The target is a cyclophilin-like fold protein from an unclassified Halobacteriovorax, and the sequence used here may be just one domain of it.

Target sequence: MKIRIKVDDLEFEGILENTKVVNQLPLEVDVEDYASNEKIFYLTKKLSMEDEPAGYKPRVGDICYYSPWGNVAIFYKDFSYSTGLIKLGEITENVDKIKNIKNSKLKIEIIE

The starting design, an 85-residue minibinder: RSLLERLIERLRNATELSPSNREKAILIVELIFAGVPSSDPKGFAAQAREIAQQFKERAPTPEQERIVSKAFAVLYEGLTELENQ

The predicted pose of the binder on its target:
């Protein structure tokens, strides 16, 4: 499934390979930086971890979900294997600009 | 009866945490147990402790640190009981 993400004047396209989050889209939420590695925003409804692997090693551009806190994480640096992290998809356009997302409102929607 | 079930029950009774935060601590312990591929009790405890450390690295707020700390306190008690059986 193709998605669009908008934050201020930045726009990104991506794909969702894991569709468990789809029924909560579109969303408008606060996004913030975490640890200079990822941009995060919180879901109000947890995703089910049924049939998901125990963890994942994220790569630049990955869109992930971290189950302990219920947040989506969009990585702009590679990070170590993390138990409780699952890959949802990836950013396909403007990956190099993810780091420039400011703490602001993020809008995410399905486009196909 | 299982170790996991006993640790979950201890966390349900952790009144220093809010009910919502107890659920988060429980989930962390469940994830640690699920992340260990071995059934060997000695290998299990060592691997569980290693996985637990990863959660500490991803607790950026003081509230998240308190949740992780409580989950670890309960987990490590249980792992020690398992090793000493």
């Amino acid at each position: 499934m193709k998605i669009r993400i908008k934050v201020d004047d930045l726009e990104f396209e991506g794909i969702l390979e894991n569709t468990k989050v789809v029924n909560q889209l579109p969303l408008e939420v606060d996004v913030e930086d975490y640890a200079s590695n990822e941009k995060i925003f919180y879901l109000t409804k947890k995703l089910s971890m049924e049939d998901e692997p125990a963890g994942y090693k994220p790569r630049v551009g990955d869109i992930c979900y971290y189950s302990p806190w219920g947040n989506v994480a969009i990585f702009y640096k590679d990070f170590s294997y993390s138990t409780g992290l699952i890959k949802l998809g990836e950013i396909t356009e403007n990956v190099d600009k993810i780091k420039n997302i400011k703490n602001s409102k993020l809008k995410i929607e399905i486009i196909e | 009866r299982s170790l996991l079930e006993r640790l979950i029950e201890r966390l349900r009774n952790a009144t220093e945490l809010s009910p919502s935060n107890r659920e988060k601590a429980i989930l962390i312990v469940e994830l640690i147990f699920a992340g260990v591929p071995s059934s060997d009790p000695k290998g299990f405890a060592a691997q569980a402790r290693e996985i637990a450390q990863q959660f500490k690295e991803r607790a950026p707020t003081p509230e998240q640190e308190r949740i992780v700390s409580k989950a670890f306190a309960v987990l490590y008690e249980g792992l020690t009981e398992l090793e000493n059986q």

The site on the target combines strands and loops. The strands supply aromatic residues such as Y34, Y42 and Y66, along with the acidic E38, while the loops include S67 to W69 and F79 to G84. A script makes one substitution per step in the working design, meaning the best design so far. Every structure here is a prediction, and every outcome is computed from those structures rather than measured.

## Step 1: L27E

L27, on the binder's second helix, rests against the target's S67. What happens when glutamate takes its place?

The variant is predicted to bind more weakly, so leucine stays. Its placement on the target is uncertain, but a carboxylate may lose more by shedding water here than it gains beside the serine.

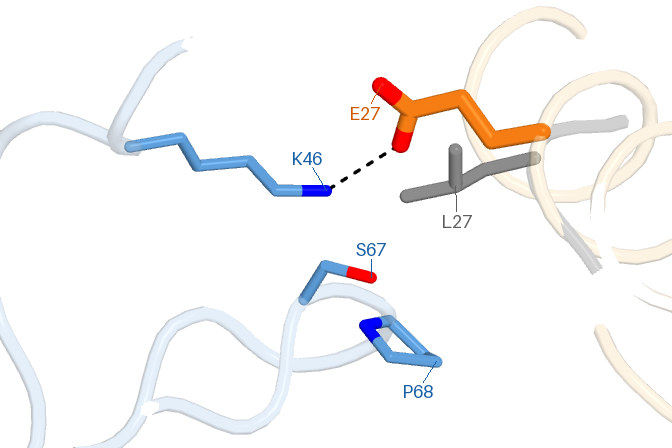
L27E near the target's K46, S67 and P68, with the old side chain in gray, the new one in orange and target residues in blue. Dashes in these pictures mark polar contacts in a single prediction; a bond that most other predictions lack is treated as absent in the text.

## Step 2: A59D

A59 sits in the loop between the binder's third and fourth helices, just grazing the target's Y34 and W69. How does aspartate fare there?

It scores below the working design and is dropped. No reliable bound arrangement emerges, though a charged group may be hard to accommodate beside these aromatic rings.

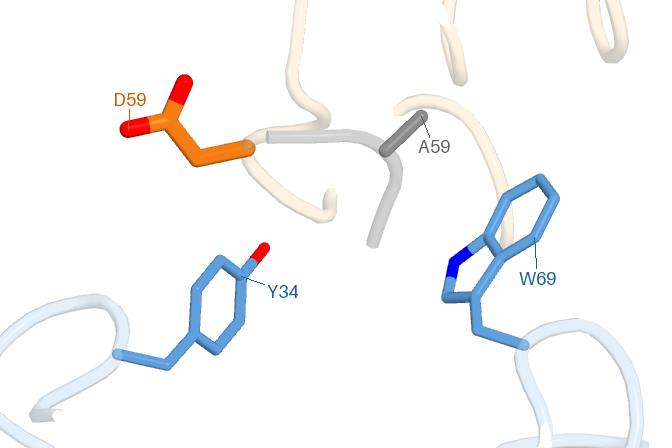
A59D, overlaid on the earlier design's pose, with the target's Y34 and W69.

## Step 3: A34V

The binder's A34, in helix 2, brushes the target's A54. Does the larger valine make a difference?

Predicted affinity is essentially unchanged, and alanine is retained. Valine makes the same glancing contact, suggesting that this position is too peripheral for a little extra bulk to matter.

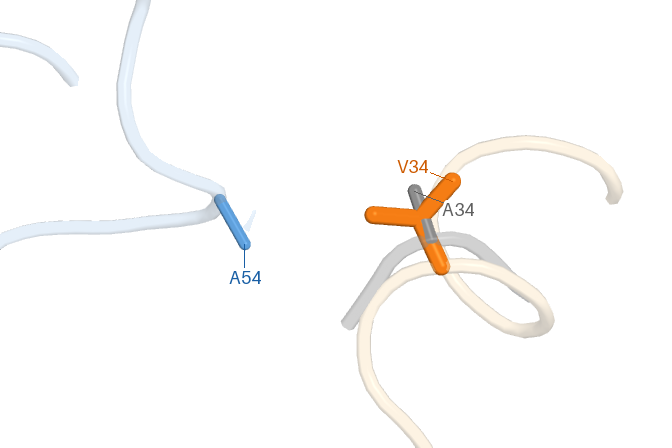
The binder's A34V substitution beside the target's A54.

## Step 4: I28T

I28, also in the binder's helix 2, lies against the target's P68. What comes of swapping it for threonine, another beta-branched residue?

Predicted affinity decreases, and isoleucine remains. The variant cannot be placed with confidence. Threonine is smaller and more polar, so it probably covers the nonpolar proline ring less well.

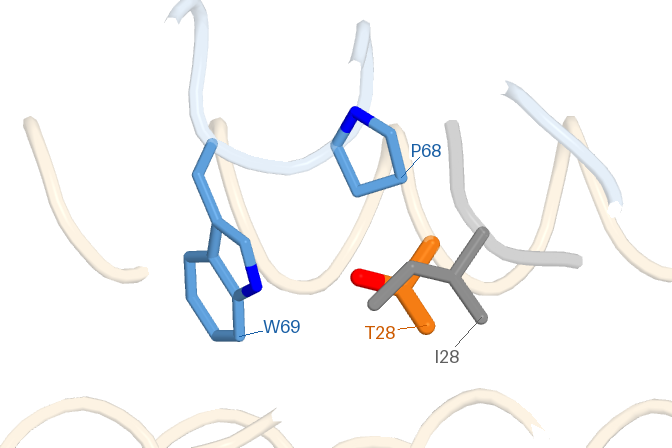
I28T with the target's P68 and W69.

## Step 5: P60R

P60, in the binder's loop, leans on the target's Y34. How does the design respond to arginine?

It is predicted to bind much more tightly, and P60R enters the working design. Arginine keeps the contact with Y34, while a backbone hydrogen bond to that tyrosine shifts from the binder's E57 to its R58. Removing proline's constraint may let the loop settle more comfortably, and a longer side chain may help too.

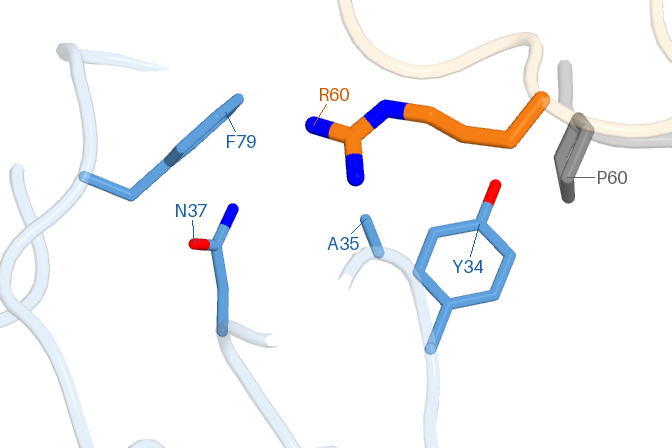
P60R among the target's Y34, A35, N37 and F79.

## Step 6: I28Q

The binder's I28 now touches both P68 and W69 of the target. What does glutamine do in its place?

The variant scores far below the working design and is discarded. There is no dependable pose to inspect, but a polar amide seems a poor partner for the faces of proline and tryptophan.

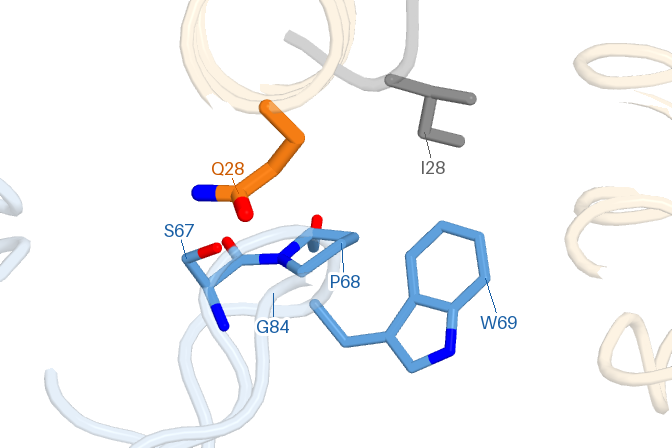
I28Q, overlaid on the earlier design's pose, with the target's S67, P68, W69 and G84.

## Step 7: G35A

G35, in the binder's helix 2, makes no consistent contact with the target. Does adding a methyl group matter?

Predicted affinity increases, so G35A is carried forward with P60R. The alanine only skims the target's A54 and T83. That light contact may contribute, as may alanine's greater tendency to form a helix.

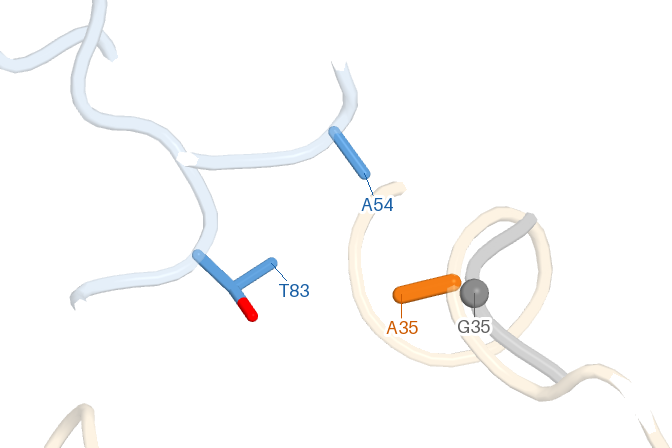
The binder's G35A substitution near the target's A54 and T83.

## Step 8: Q64E

Q64, in the binder's helix 4, sits against the target's W69. What follows when its amide becomes a carboxylate?

The variant underperforms in silico, and glutamine stays. Glutamate still touches W69 and adds a hydrogen bond to the target's Y34. The cost of partly burying a charge plausibly outweighs that bond.

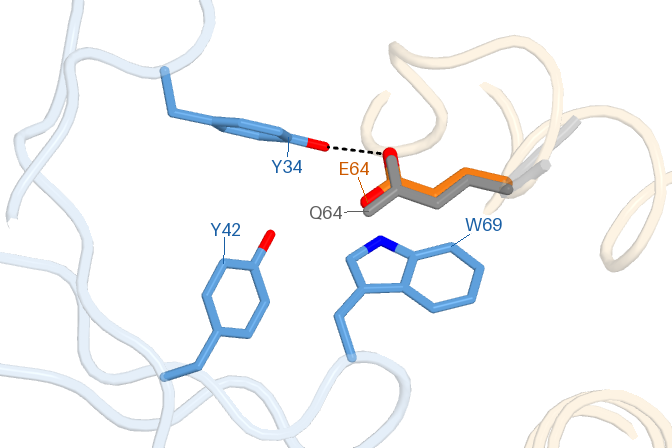
Q64E with the target's Y34, Y42 and W69.

## Step 9: R58N

R58, in the binder's helix 3, forms a salt bridge with the target's E38, lies against Y66 and F79, and makes backbone hydrogen bonds with Y34 and W69. How does asparagine compare?

Predicted affinity decreases sharply, so arginine is kept. The backbone bonds and the Y66 contact survive, but the salt bridge and the F79 contact disappear, and the binder's R60 loses touch with the target's A35. The position appears to need arginine's reach, its charge, or both.

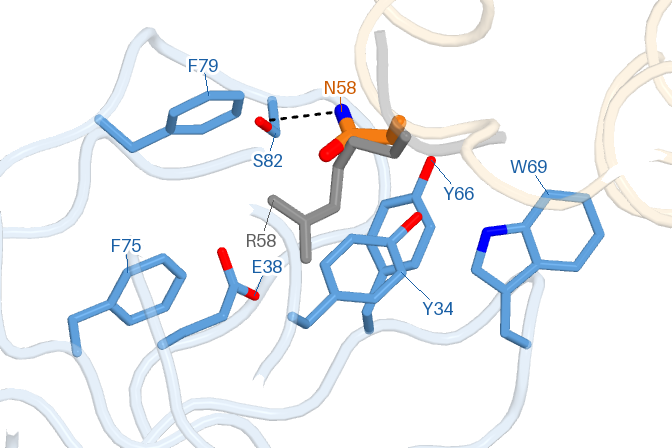
R58N amid target residues including Y34, E38, Y66, W69 and F79.

## Step 10: A35Y

The binder's A35 makes only light contact with the target's A54 and T83. What if it becomes tyrosine?

The design is predicted to bind far more weakly, and alanine stays. Tyrosine presses against the target's A54 and Y81 and hydrogen-bonds to the latter, but the binder's L31 loses its contact with the target's G84. The bulky ring may make its own contacts at the expense of the helix's fit.

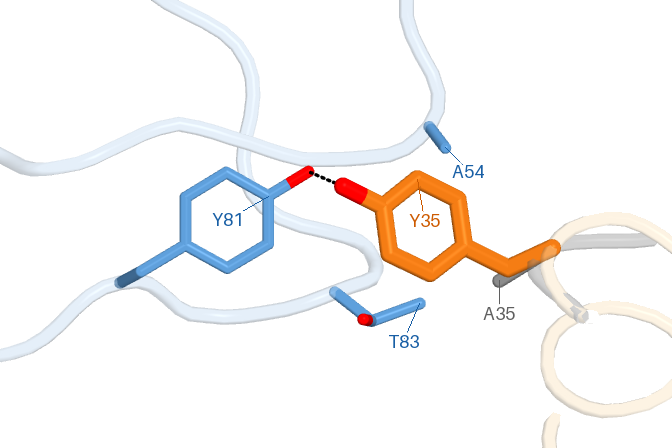
The binder's A35Y substitution with the target's A54, Y81 and T83.

## Step 11: I28A

The binder's I28 continues to cover the target's P68. How does alanine, which is also nonpolar, perform here?

It scores far below isoleucine and is set aside, with its binding geometry unresolved. Together with threonine and glutamine, it suggests that this position needs both bulk and hydrophobic character.

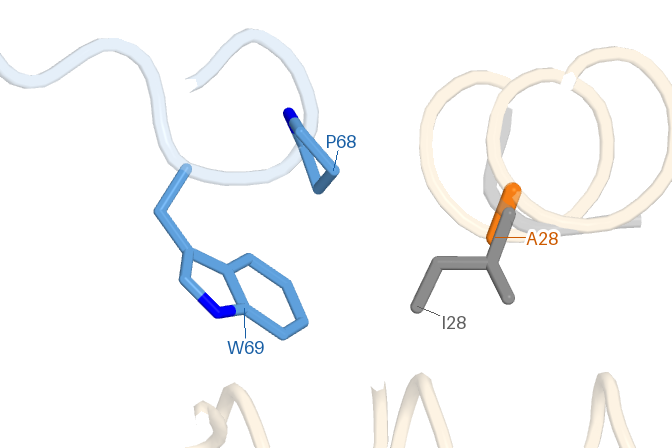
I28A beside the target's P68 and W69.

## Step 12: Q54M

Q54, in the binder's helix 3, hydrogen-bonds to both the backbone and the side chain of the target's T83. What is the effect of methionine, which has a similar length?

Predicted affinity falls steeply, so glutamine remains. Methionine rests on the target's Y81, and the bonds to T83 are gone. The new packing probably cannot compensate for leaving those polar groups without their partner.

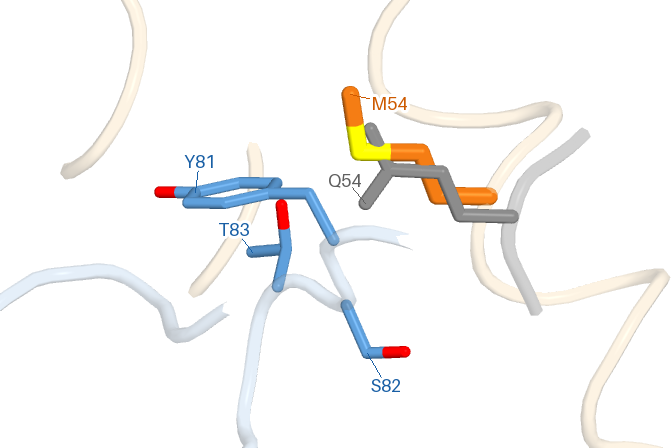
Q54M with the target's Y81, S82 and T83.

## Step 13: R60M

The binder's R60 lies along the target's Y34 and A35. What does methionine do at this loop position?

The two designs score about the same, and arginine stays. Methionine keeps the Y34 contact but not the one with the target's A35. This suggests that arginine's advantage over proline owes little to its charge.

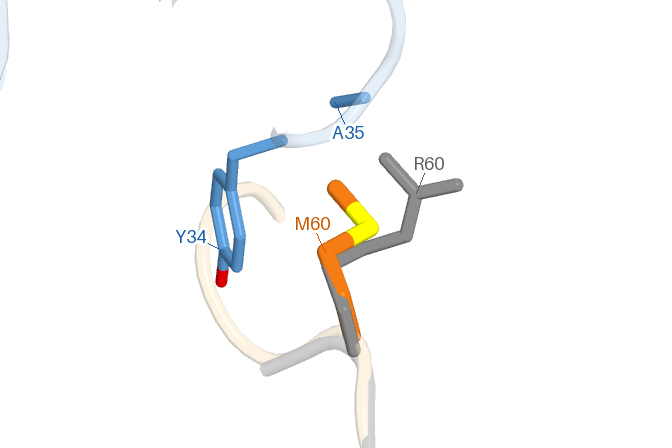
R60M next to the target's Y34 and A35.

## Step 14: L31A

L31, in the binder's helix 2, fits against the target's P68 and G84. What happens when it is trimmed to alanine?

The variant underperforms by a wide margin in silico, and leucine is retained. Alanine scarcely reaches the target's T83 and G84. The binder's L27 also parts from the target's S67, and its R58 from the target's F79, so leucine may help seat the wider interface.

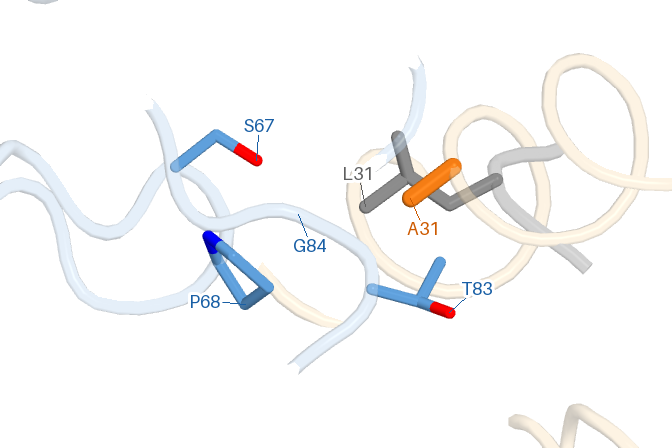
L31A with the target's S67, P68, T83 and G84.

## Step 15: R60Y

The binder's R60 still contacts the target's Y34 and A35. How does tyrosine fare in its place?

The variant is predicted to bind more tightly and becomes the working design. Y60 nestles against the target's Y34, I40, W69 and N71 and hydrogen-bonds to E38 and N71. The binder's Q64 also gains a hydrogen bond to the target's Y42. A ring tipped with a hydroxyl seems well matched to this mix of nonpolar and polar groups.

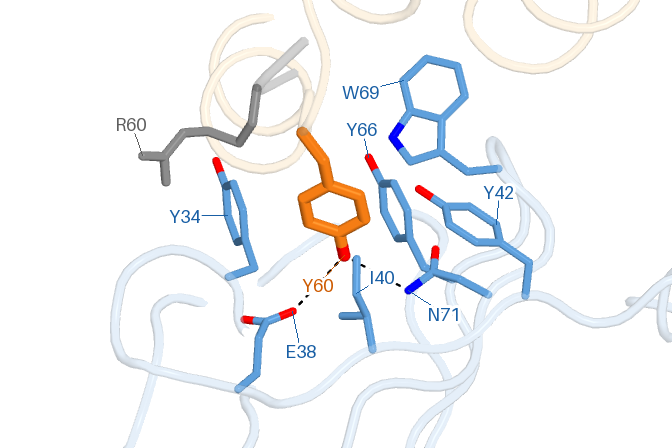
R60Y among target residues including Y34, E38, I40, Y42, W69 and N71.

## Step 16: A59V

Next door in the binder's loop, A59 lightly touches the target's Y34 and W69. What does valine bring?

Predicted affinity decreases greatly, so alanine stays. Valine makes the same faint contacts, which leaves the result unexplained. Since aspartate also scores below alanine, the loop may simply need a small residue here.

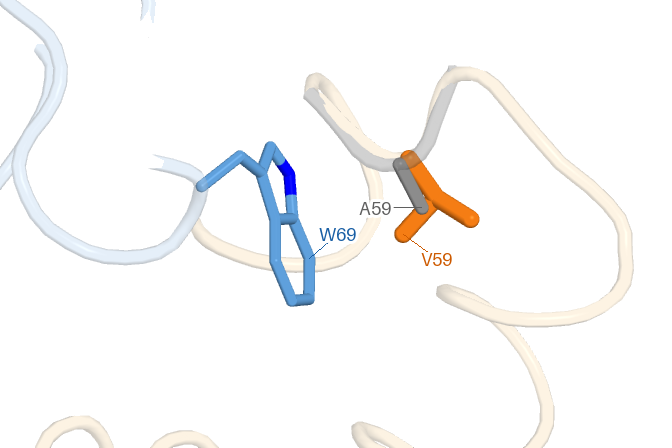
A59V beside the target's W69.

## What the predictions favor

The best design overall comes from step 15: RSLLERLIERLRNATELSPSNREKAILIVELIFAAVPSSDPKGFAAQAREIAQQFKERAYTPEQERIVSKAFAVLYEGLTELENQ

It differs from the start by G35A and P60Y, the latter reached by way of arginine. It scores far above the starting design, and its interface is predicted with confidence.

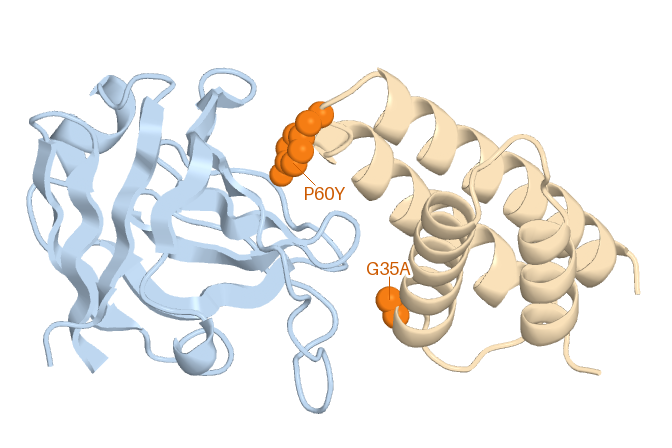
The whole final complex, with the target in pale blue, the binder in pale orange and the side chains changed by G35A and P60Y as orange spheres.

The predictions favor a binder that covers the target's P68 with substantial hydrophobic side chains, as I28 and L31 do. They also favor well-matched polar partners: glutamine at binder position 54 for the target's T83, and arginine at 58 for its E38. At binder position 60, tyrosine does best of the residues tried, combining packing with hydrogen bonds. The binder's K24, I67 and V68 contact the target's W69, and its I51 and F55 meet T83, though none of these positions is varied.

Elsewhere on the binder, the predictions prefer alanine at 35 and 59, leucine at 27 and neutral glutamine at 64. They argue against acidic residues at 27, 59 and 64, against shrinking 28, 31 or 58, against making 28 polar or 54 nonpolar, and against going larger than alanine at 35 or 59, where a light contact need not mean there is room to fill.